The target was a LytR/AlgR family response regulator transcription factor from an unclassified Lacihabitans, possibly a single domain of it: MKINIGSRTKIDVAKMLFCKSEANYTRVFLNDGSVVLTSTNLGKIEERLGKTSYLVRPNRSFLINIKYASFLGGSETILLKTGEEIKVSRRRKALIIRHFENI

The starting nanobody, with residues numbered sequentially along the chain: QVQLQESGGGLVQAGGSLRLSCTASGRTSSIDAMGWFRQAPGKEREFVATVFWIIGRTDYADSVKGRFTISRDNAKNTVYLQMNSLKPEDTAVYYCAANTRFFTRKESHYDYWGQGTQVTVSS

The predicted pose of the binder on its target:
């Protein structure tokens, strides 16, 4: 599945590790180690993804491909391949856990 | 293929300590995480602890947090489980496990398993 992340730039969702919202842009981290910058906000990127079951939004700042992440039950965080840990909002916790259980 | 060999199990009195070791051999460069599961008689195998190979992050089951410590020696392709303040309910066969994907606590996420080592905690 490919999605438009702005300015005619399309990315393959299978290559996407996660997206991180910054103040005025979104960083898209790819499995080859590259980072693509876009002015498209994270909410619009999520909207374009539709019903993709392995991409989750644990909070307002991150959109994560759970095939490249781990849920750490002891801390209730998502561990990214970069080593960054993302707290899961209380409201979204049950849904996020369900996604990890289904992969 | 990866082979895992556990050691260090045995009989110990409640309150005592044991240290388990697990050495990986074969195509070990593909390992993302190593950890421990345990299975008590008549129960399903359950997660105990894991360490992520590259980043060193650890994760523990609530039942062992504060009592057990997982560590690794990169040079020896070995993980250790230090088990302190042991209780009779810790009695189980302990299995070393490894995966090649960046996944969670589910046993189905682990591709390689050792034969298991018995830990018995007497009261």
């Amino acid at each position: 599945m490919k999605i438009n992340i702005g300015s005619r730039t399309k990315i393959d969702v299978a290559k996407m590790l996660f997206c991180k919202s910054e103040a005025n842009y979104t960083r898209v981290f790819l499995n080859d180690g590259s980072v693509v910058l876009t002015s498209t906000n994270l909410g619009k990127i999520e909207e374009r993804l539709g019903k993709t079951s392995y991409l989750v939004r644990p909070n307002r700042s991150f959109l994560i491909n759970i095939k490249y992440a781990s849920f750490l039950g002891g801390s209730e965080t998502i561990l990214l391949k970069t080593g960054e840990e993302i707290k899961v909002s209380r409201r979204r916790k049950a849904l996020i856990i369900r996604h990890f259980e289904n992969i | 293929q990866v082979q895992l060999q556990e050691s260090g199990g045995g009989l110990v009195q409640a309150g005592g300590s044991l240290r388990l070791s697990c050495t990986a051999s074969g195509r070990t460069s593909s390992i993302d995480a190593m950890g421990w599961f345990r299975q008590a008689p008549g129960k399903e195998r359950e997660f105990v602890a894991t360490v992520f190979w590259i980043i060193g992050r650890t994760d523990y089951a609530d039942s062992v947090k504060g009592r057990f410590t997982i560590s690794r020696d990169n040079a020896k392709n070995t993980v250790y489980l230090q088990m302190n303040s042991l209780k009779p309910e810790d009695t189980a066969v302990y299995y070393c496990a490894a995966n090649t994907r960046f996944f969670t606590r589910k046993e189905s996420h682990y591709d390689y398993w050792g034969q298991g080592t018995q830990v018995t905690v007497s009261s």

All structures and outcomes here are computed predictions, and none was checked by experiment.

## Candidate 1: T104F

T104F, in the binder's CDR3, was predicted to be harmless, leaving the starting design as the current lead. That design had no reliable binding pose. The new phenylalanine rested against the target's helical F100, but this aromatic pairing brought no clear benefit.

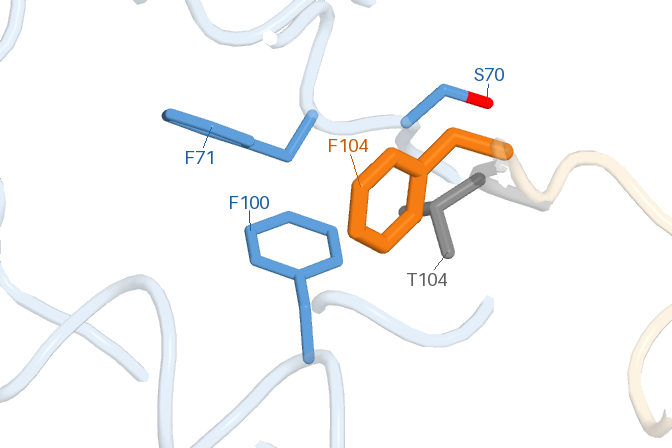
T104F near target residues S70, F71 and F100, with the old side chain in gray, the new one in orange and the target in blue. Throughout, dashed lines are the polar contacts of just the one model drawn; the discussion ignores those that don't recur across predictions.

## Candidate 2: F52P/F103V/R105L

Predicted affinity fell with F52P/F103V/R105L, and the set was dropped. It removed aromatic rings from CDR2 and CDR3, along with a positive charge. Neither version could be placed reliably on the target, so contacts offered no explanation, and no single substitution could be blamed.

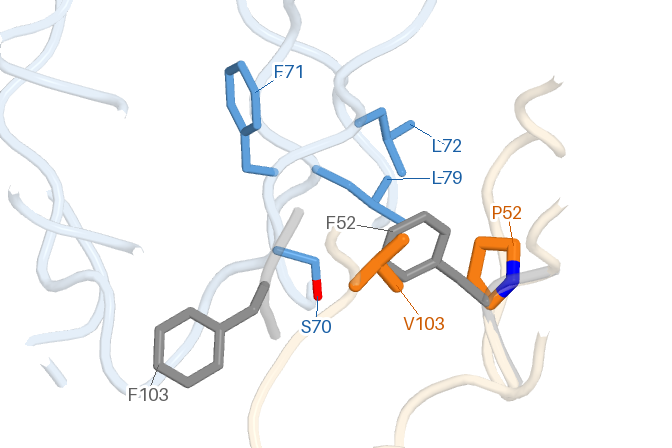
F103V and F52P near target S70, F71, L72 and L79, with the old binder laid onto the new pose.

## Candidate 3: F52V

On its own, F52V in CDR2 was predicted to be harmful and was not kept. Valine preserved the hydrophobic character with a much smaller side chain. The pose was uncertain before and after, so the decline could not be traced to a contact.

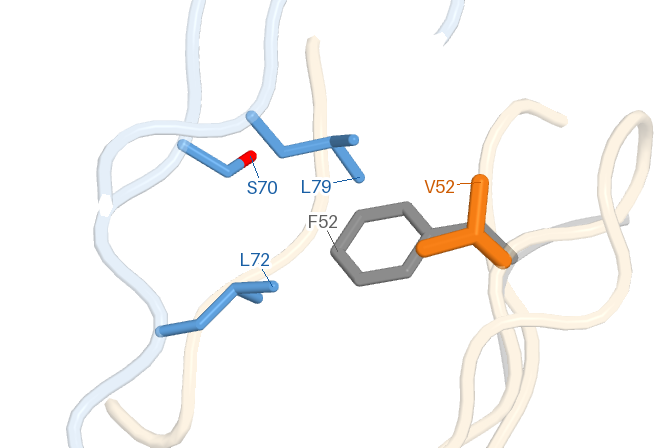
F52V beside target S70, L72 and L79.

## Candidate 4: D32E/I55V/D59Q

D32E/I55V/D59Q was predicted to be helpful, and it became the current lead. The binder now had a credible pose. In CDR1, E32 formed a salt bridge with the target's K81, while in CDR2, V55 lay against target G83 and Q59 against target L72.

Glutamate reaches farther than aspartate, and a neutral glutamine may suit a leucine neighbor better than a charged aspartate does. Either could have mattered, but the gain belonged to the three substitutions together.

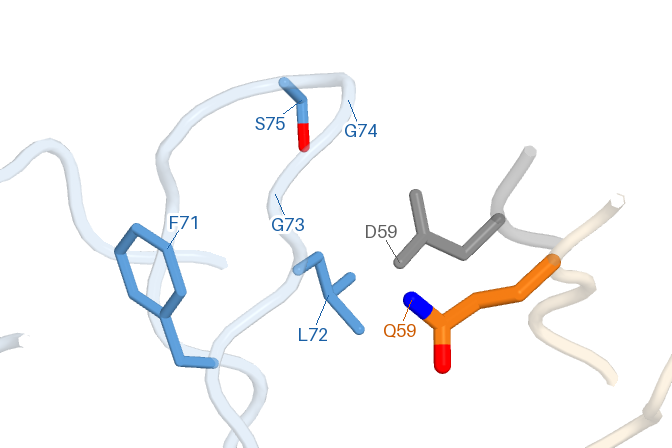
D59Q beside target F71, L72, G73, G74 and S75.

## Candidate 5: R57L

With R57L in CDR2, predicted affinity fell sharply. The arginine had lain across the target's L72, L79 and E85, forming a salt bridge with E85 and a hydrogen bond to S75. Leucine could offer hydrophobic surface but neither polar interaction, which may explain why the pose became unreliable. The lead kept R57.

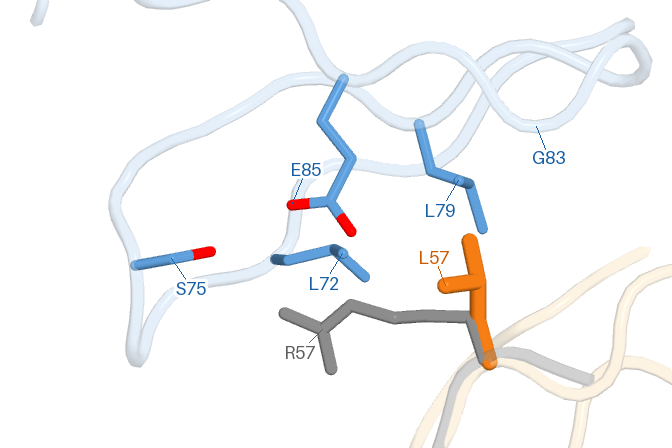
R57L near target L72, S75, L79, G83 and E85, with the variant laid onto the earlier design's pose.

## Candidate 6: F102L

The CDR3 substitution F102L was predicted to be very harmful and was discarded. F102 had nestled against the target's Y68, A69, S70, L79, L80 and K81, where loops meet strands. With leucine, no dependable pose remained, suggesting that a smaller, branched side chain could not stand in for the broad, flat ring.

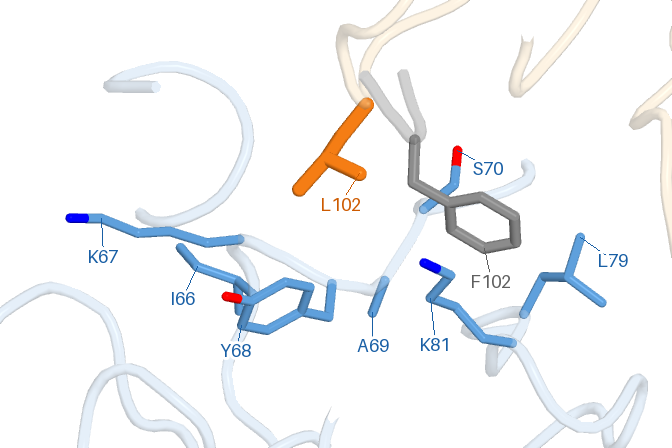
F102L among target I66, K67, Y68, A69, S70, L79 and K81, with the variant laid onto the earlier design's pose.

## Candidate 7: F52V

Tried on the current lead, F52V caused a large fall in predicted affinity and was again rejected. This time there were contacts to read: F52 had covered the target's strand residues S70, L72 and L79. Valine was probably too short to span that largely hydrophobic patch, and the binder lost its defined placement.

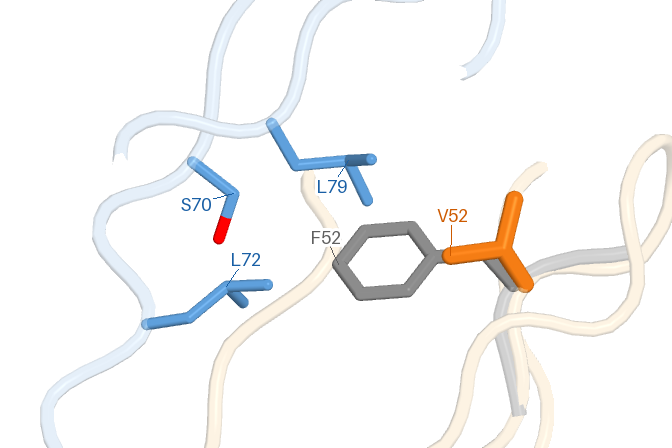
F52V near target S70, L72 and L79, with the variant laid onto the earlier design's pose.

## Candidate 8: F102Y

F102Y added only a hydroxyl group, yet it was predicted to be strongly harmful. The phenylalanine's fit against target Y68 to S70 and L79 to K81 gave way to an uncertain pose. The site may have lacked room or a hydrogen-bonding partner for the hydroxyl, and F102 stayed.

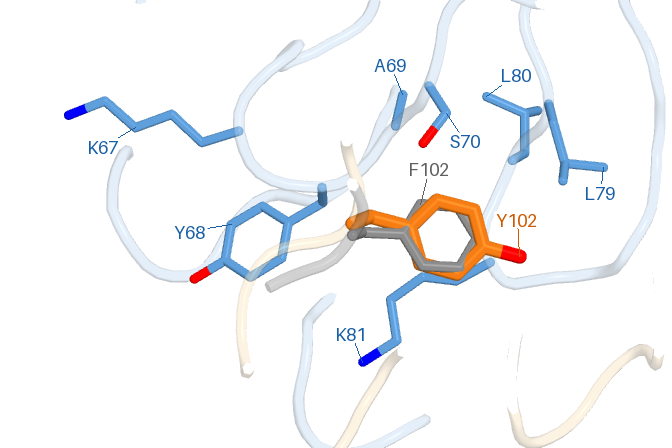
F102Y among target K67, Y68, A69, S70, L79, L80 and K81.

## Candidate 9: K106S

Predicted affinity held about level with K106S in CDR3, so the lead did not change. The lysine had donated a hydrogen bond to the backbone of the target's helical E101, whereas the short serine made no lasting contact. That bond apparently contributed little, as is common when a flexible side chain could just as well interact with water.

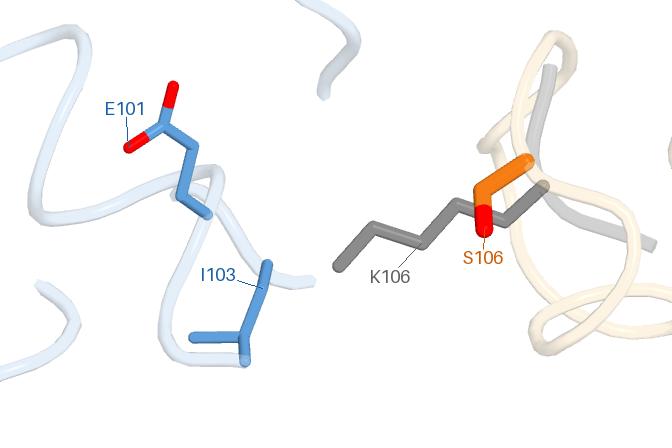
K106S near target E101 and I103.

## Candidate 10: V55G

V55G sent predicted affinity steeply down and was set aside. V55 had sat against the target's G83, and without it the pose was no longer trustworthy. A glycine on the target leaves its backbone open to close packing, which a glycine on the binder has no side chain to supply. Extra flexibility in CDR2 may have added to the cost.

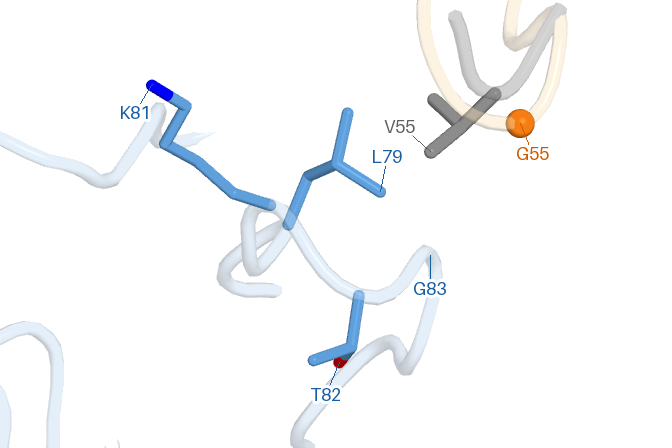
V55G near target L79, K81, T82 and G83, with the variant laid onto the earlier design's pose.

## Candidate 11: F103K

Predicted affinity rose with F103K in CDR3, which was carried forward into a new lead. The phenylalanine had leaned on the target's K67 and I103. Lysine gave up the K67 contact, still touched I103, and added hydrogen bonds to the backbone of target I66 and A69.

Loops often leave backbone carbonyls free to accept hydrogen bonds. Lysine seemed to suit this spot because its amino group could serve them while its carbon chain preserved some packing.

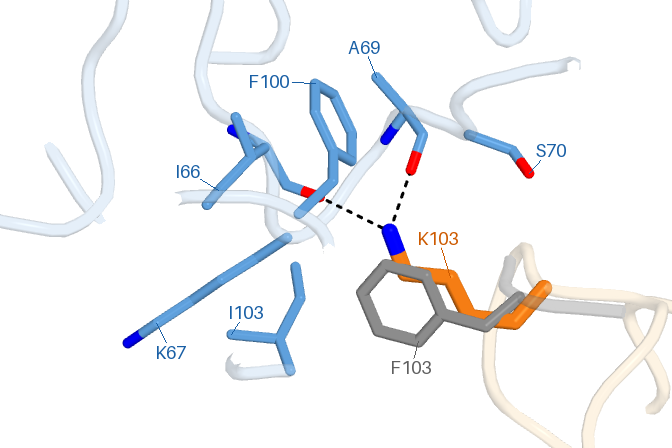
F103K among target I66, K67, A69, S70, F100 and I103.

## Candidate 12: F52Y/Q59R/F102L

The combination F52Y/Q59R/F102L was predicted to be severely harmful and went no further. It altered both phenylalanines that met the target's S70 and L79, and put a charge where Q59 had touched target L72. No convincing pose survived. F102L had been very damaging alone and could have accounted for this, so little could be concluded about the other two.

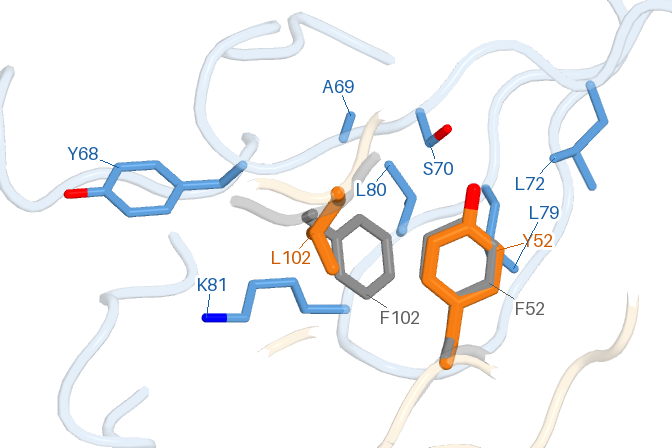
F102L and F52Y near target Y68, A69, S70, L72, L79, L80 and K81, with the variant laid onto the earlier design's pose.

## Candidate 13: F102Y

F102Y returned, now alongside K103, and predicted affinity again fell a long way. The original ring had held the same contacts around target Y68 and L79, and tyrosine once more left the pose unresolved. The neighboring lysine had evidently made the site no more forgiving, so the lead retained phenylalanine.

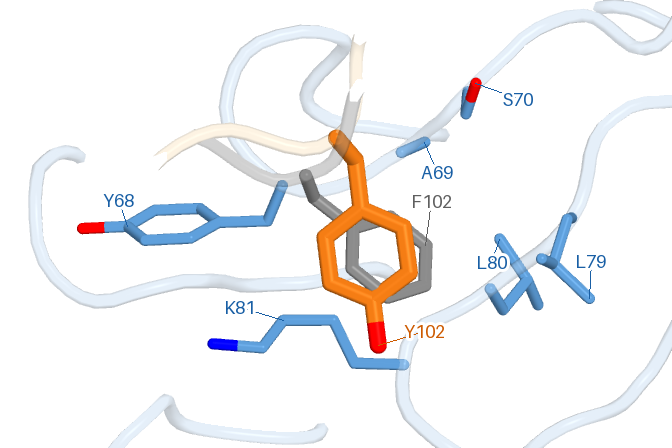
F102Y near target Y68, A69, S70, L79, L80 and K81, with the variant laid onto the earlier design's pose.

## Candidate 14: N99G

N99G, near the start of CDR3, was predicted to be helpful and joined the lead. Neither asparagine nor glycine made a steady contact with the target, so the contacts did not explain the gain. Glycine allows backbone angles that other residues resist, and it may have let the loop settle more comfortably.

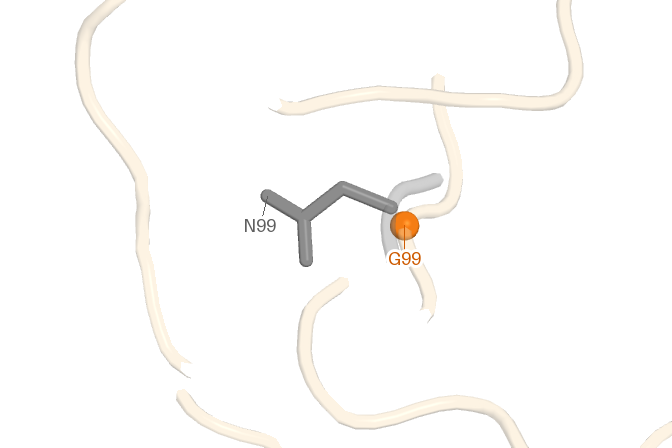
N99G, with no target residue close enough to be drawn.

## Candidate 15: F52N

A large fall in predicted affinity followed F52N, leaving the lead as it was. The ring that had covered target S70, L72 and L79 became a small polar amide, and the binder could no longer be positioned with confidence. Together with the valine results, this suggested that the patch needed a side chain both large and hydrophobic.

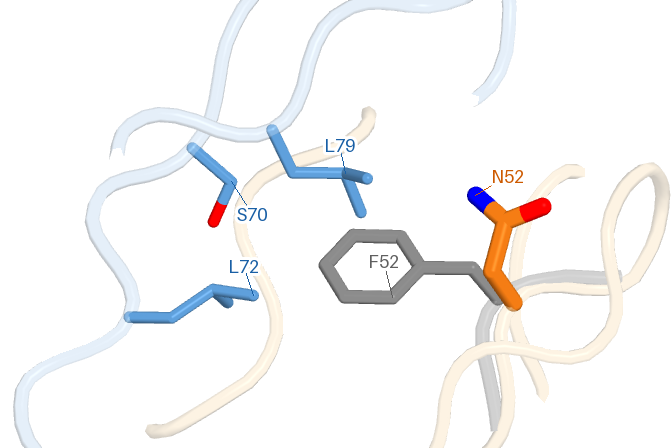
F52N near target S70, L72 and L79, with the variant laid onto the earlier design's pose.

## Candidate 16: R57K

R57K was predicted to be harmless, though it did not displace the lead. Like arginine, lysine lay along the target's L72 and L79 and formed a salt bridge with E85, although it no longer packed against E85. Elsewhere, binder F102 regained a contact with target Y68 that earlier leads had shown. Set beside R57L, the result pointed to a long, positively charged side chain as the requirement here.

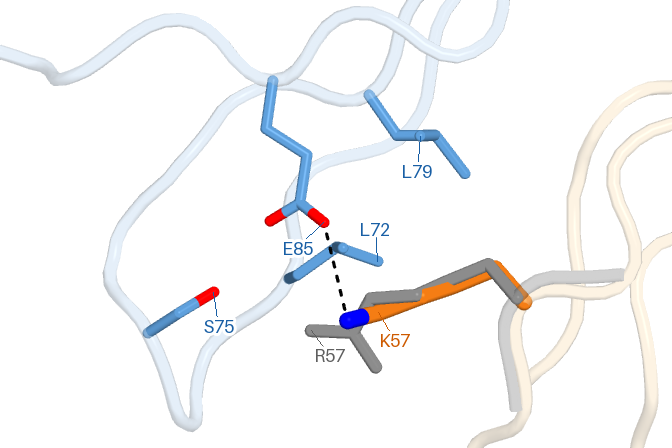
R57K beside target L72, S75, L79 and E85.

## Candidate 17: T104F

On the current lead, T104F raised predicted affinity and was kept. The threonine had made no persistent contact, while the new ring settled on the target's L72. Binder F52 lost its own contact with L72, and F102 picked up target Y68.

In the starting design, the same substitution had met target F100 and made little difference. Its value probably depended on the intervening changes, which left it within reach of a hydrophobic strand residue.

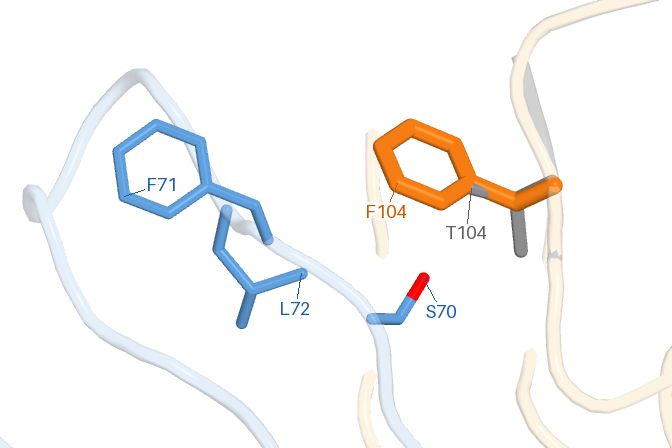
T104F beside target S70, F71 and L72.

## What the target wants

The best design overall was candidate 17, carrying D32E/I55V/D59Q/N99G/F103K/T104F. It was predicted to bind far better than the starting nanobody, with a confidently modelled interface.

Its sequence: QVQLQESGGGLVQAGGSLRLSCTASGRTSSIEAMGWFRQAPGKEREFVATVFWIVGRTQYADSVKGRFTISRDNAKNTVYLQMNSLKPEDTAVYYCAAGTRFKFRKESHYDYWGQGTQVTVSS

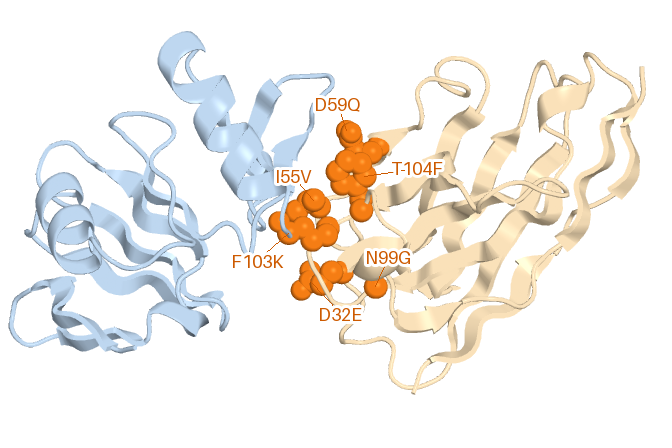
The whole final complex, with the target in pale blue, the binder in pale orange and the side chains that differ from the start as orange spheres.

The predictions favored an aromatic core over the target's S70, L72 and L79. Binder F102 made the broadest contact, spanning Y68 to S70 and L79 to K81 and adding a backbone hydrogen bond to S70. Binder F52 covered S70 and L79, while F104 covered L72.

Around that core, they favored a long, positive side chain at binder position 57 to pair with target E85, and lysine at 103 for the backbone of target I66 and A69. Valine at 55 suited target G83, and glycine was preferred to asparagine at 99. Binder E32, facing target K81, and Q59, facing L72, belonged to a helpful set but were never isolated. At the edge, the bond from binder K106 to target E101 appeared dispensable, and the contacts of binder H109 with target I103 went untested.

By these predictions, the changes to avoid were shrinking F52, swapping F102 even for leucine or tyrosine, removing the charge at 57, and stripping the side chain from 55.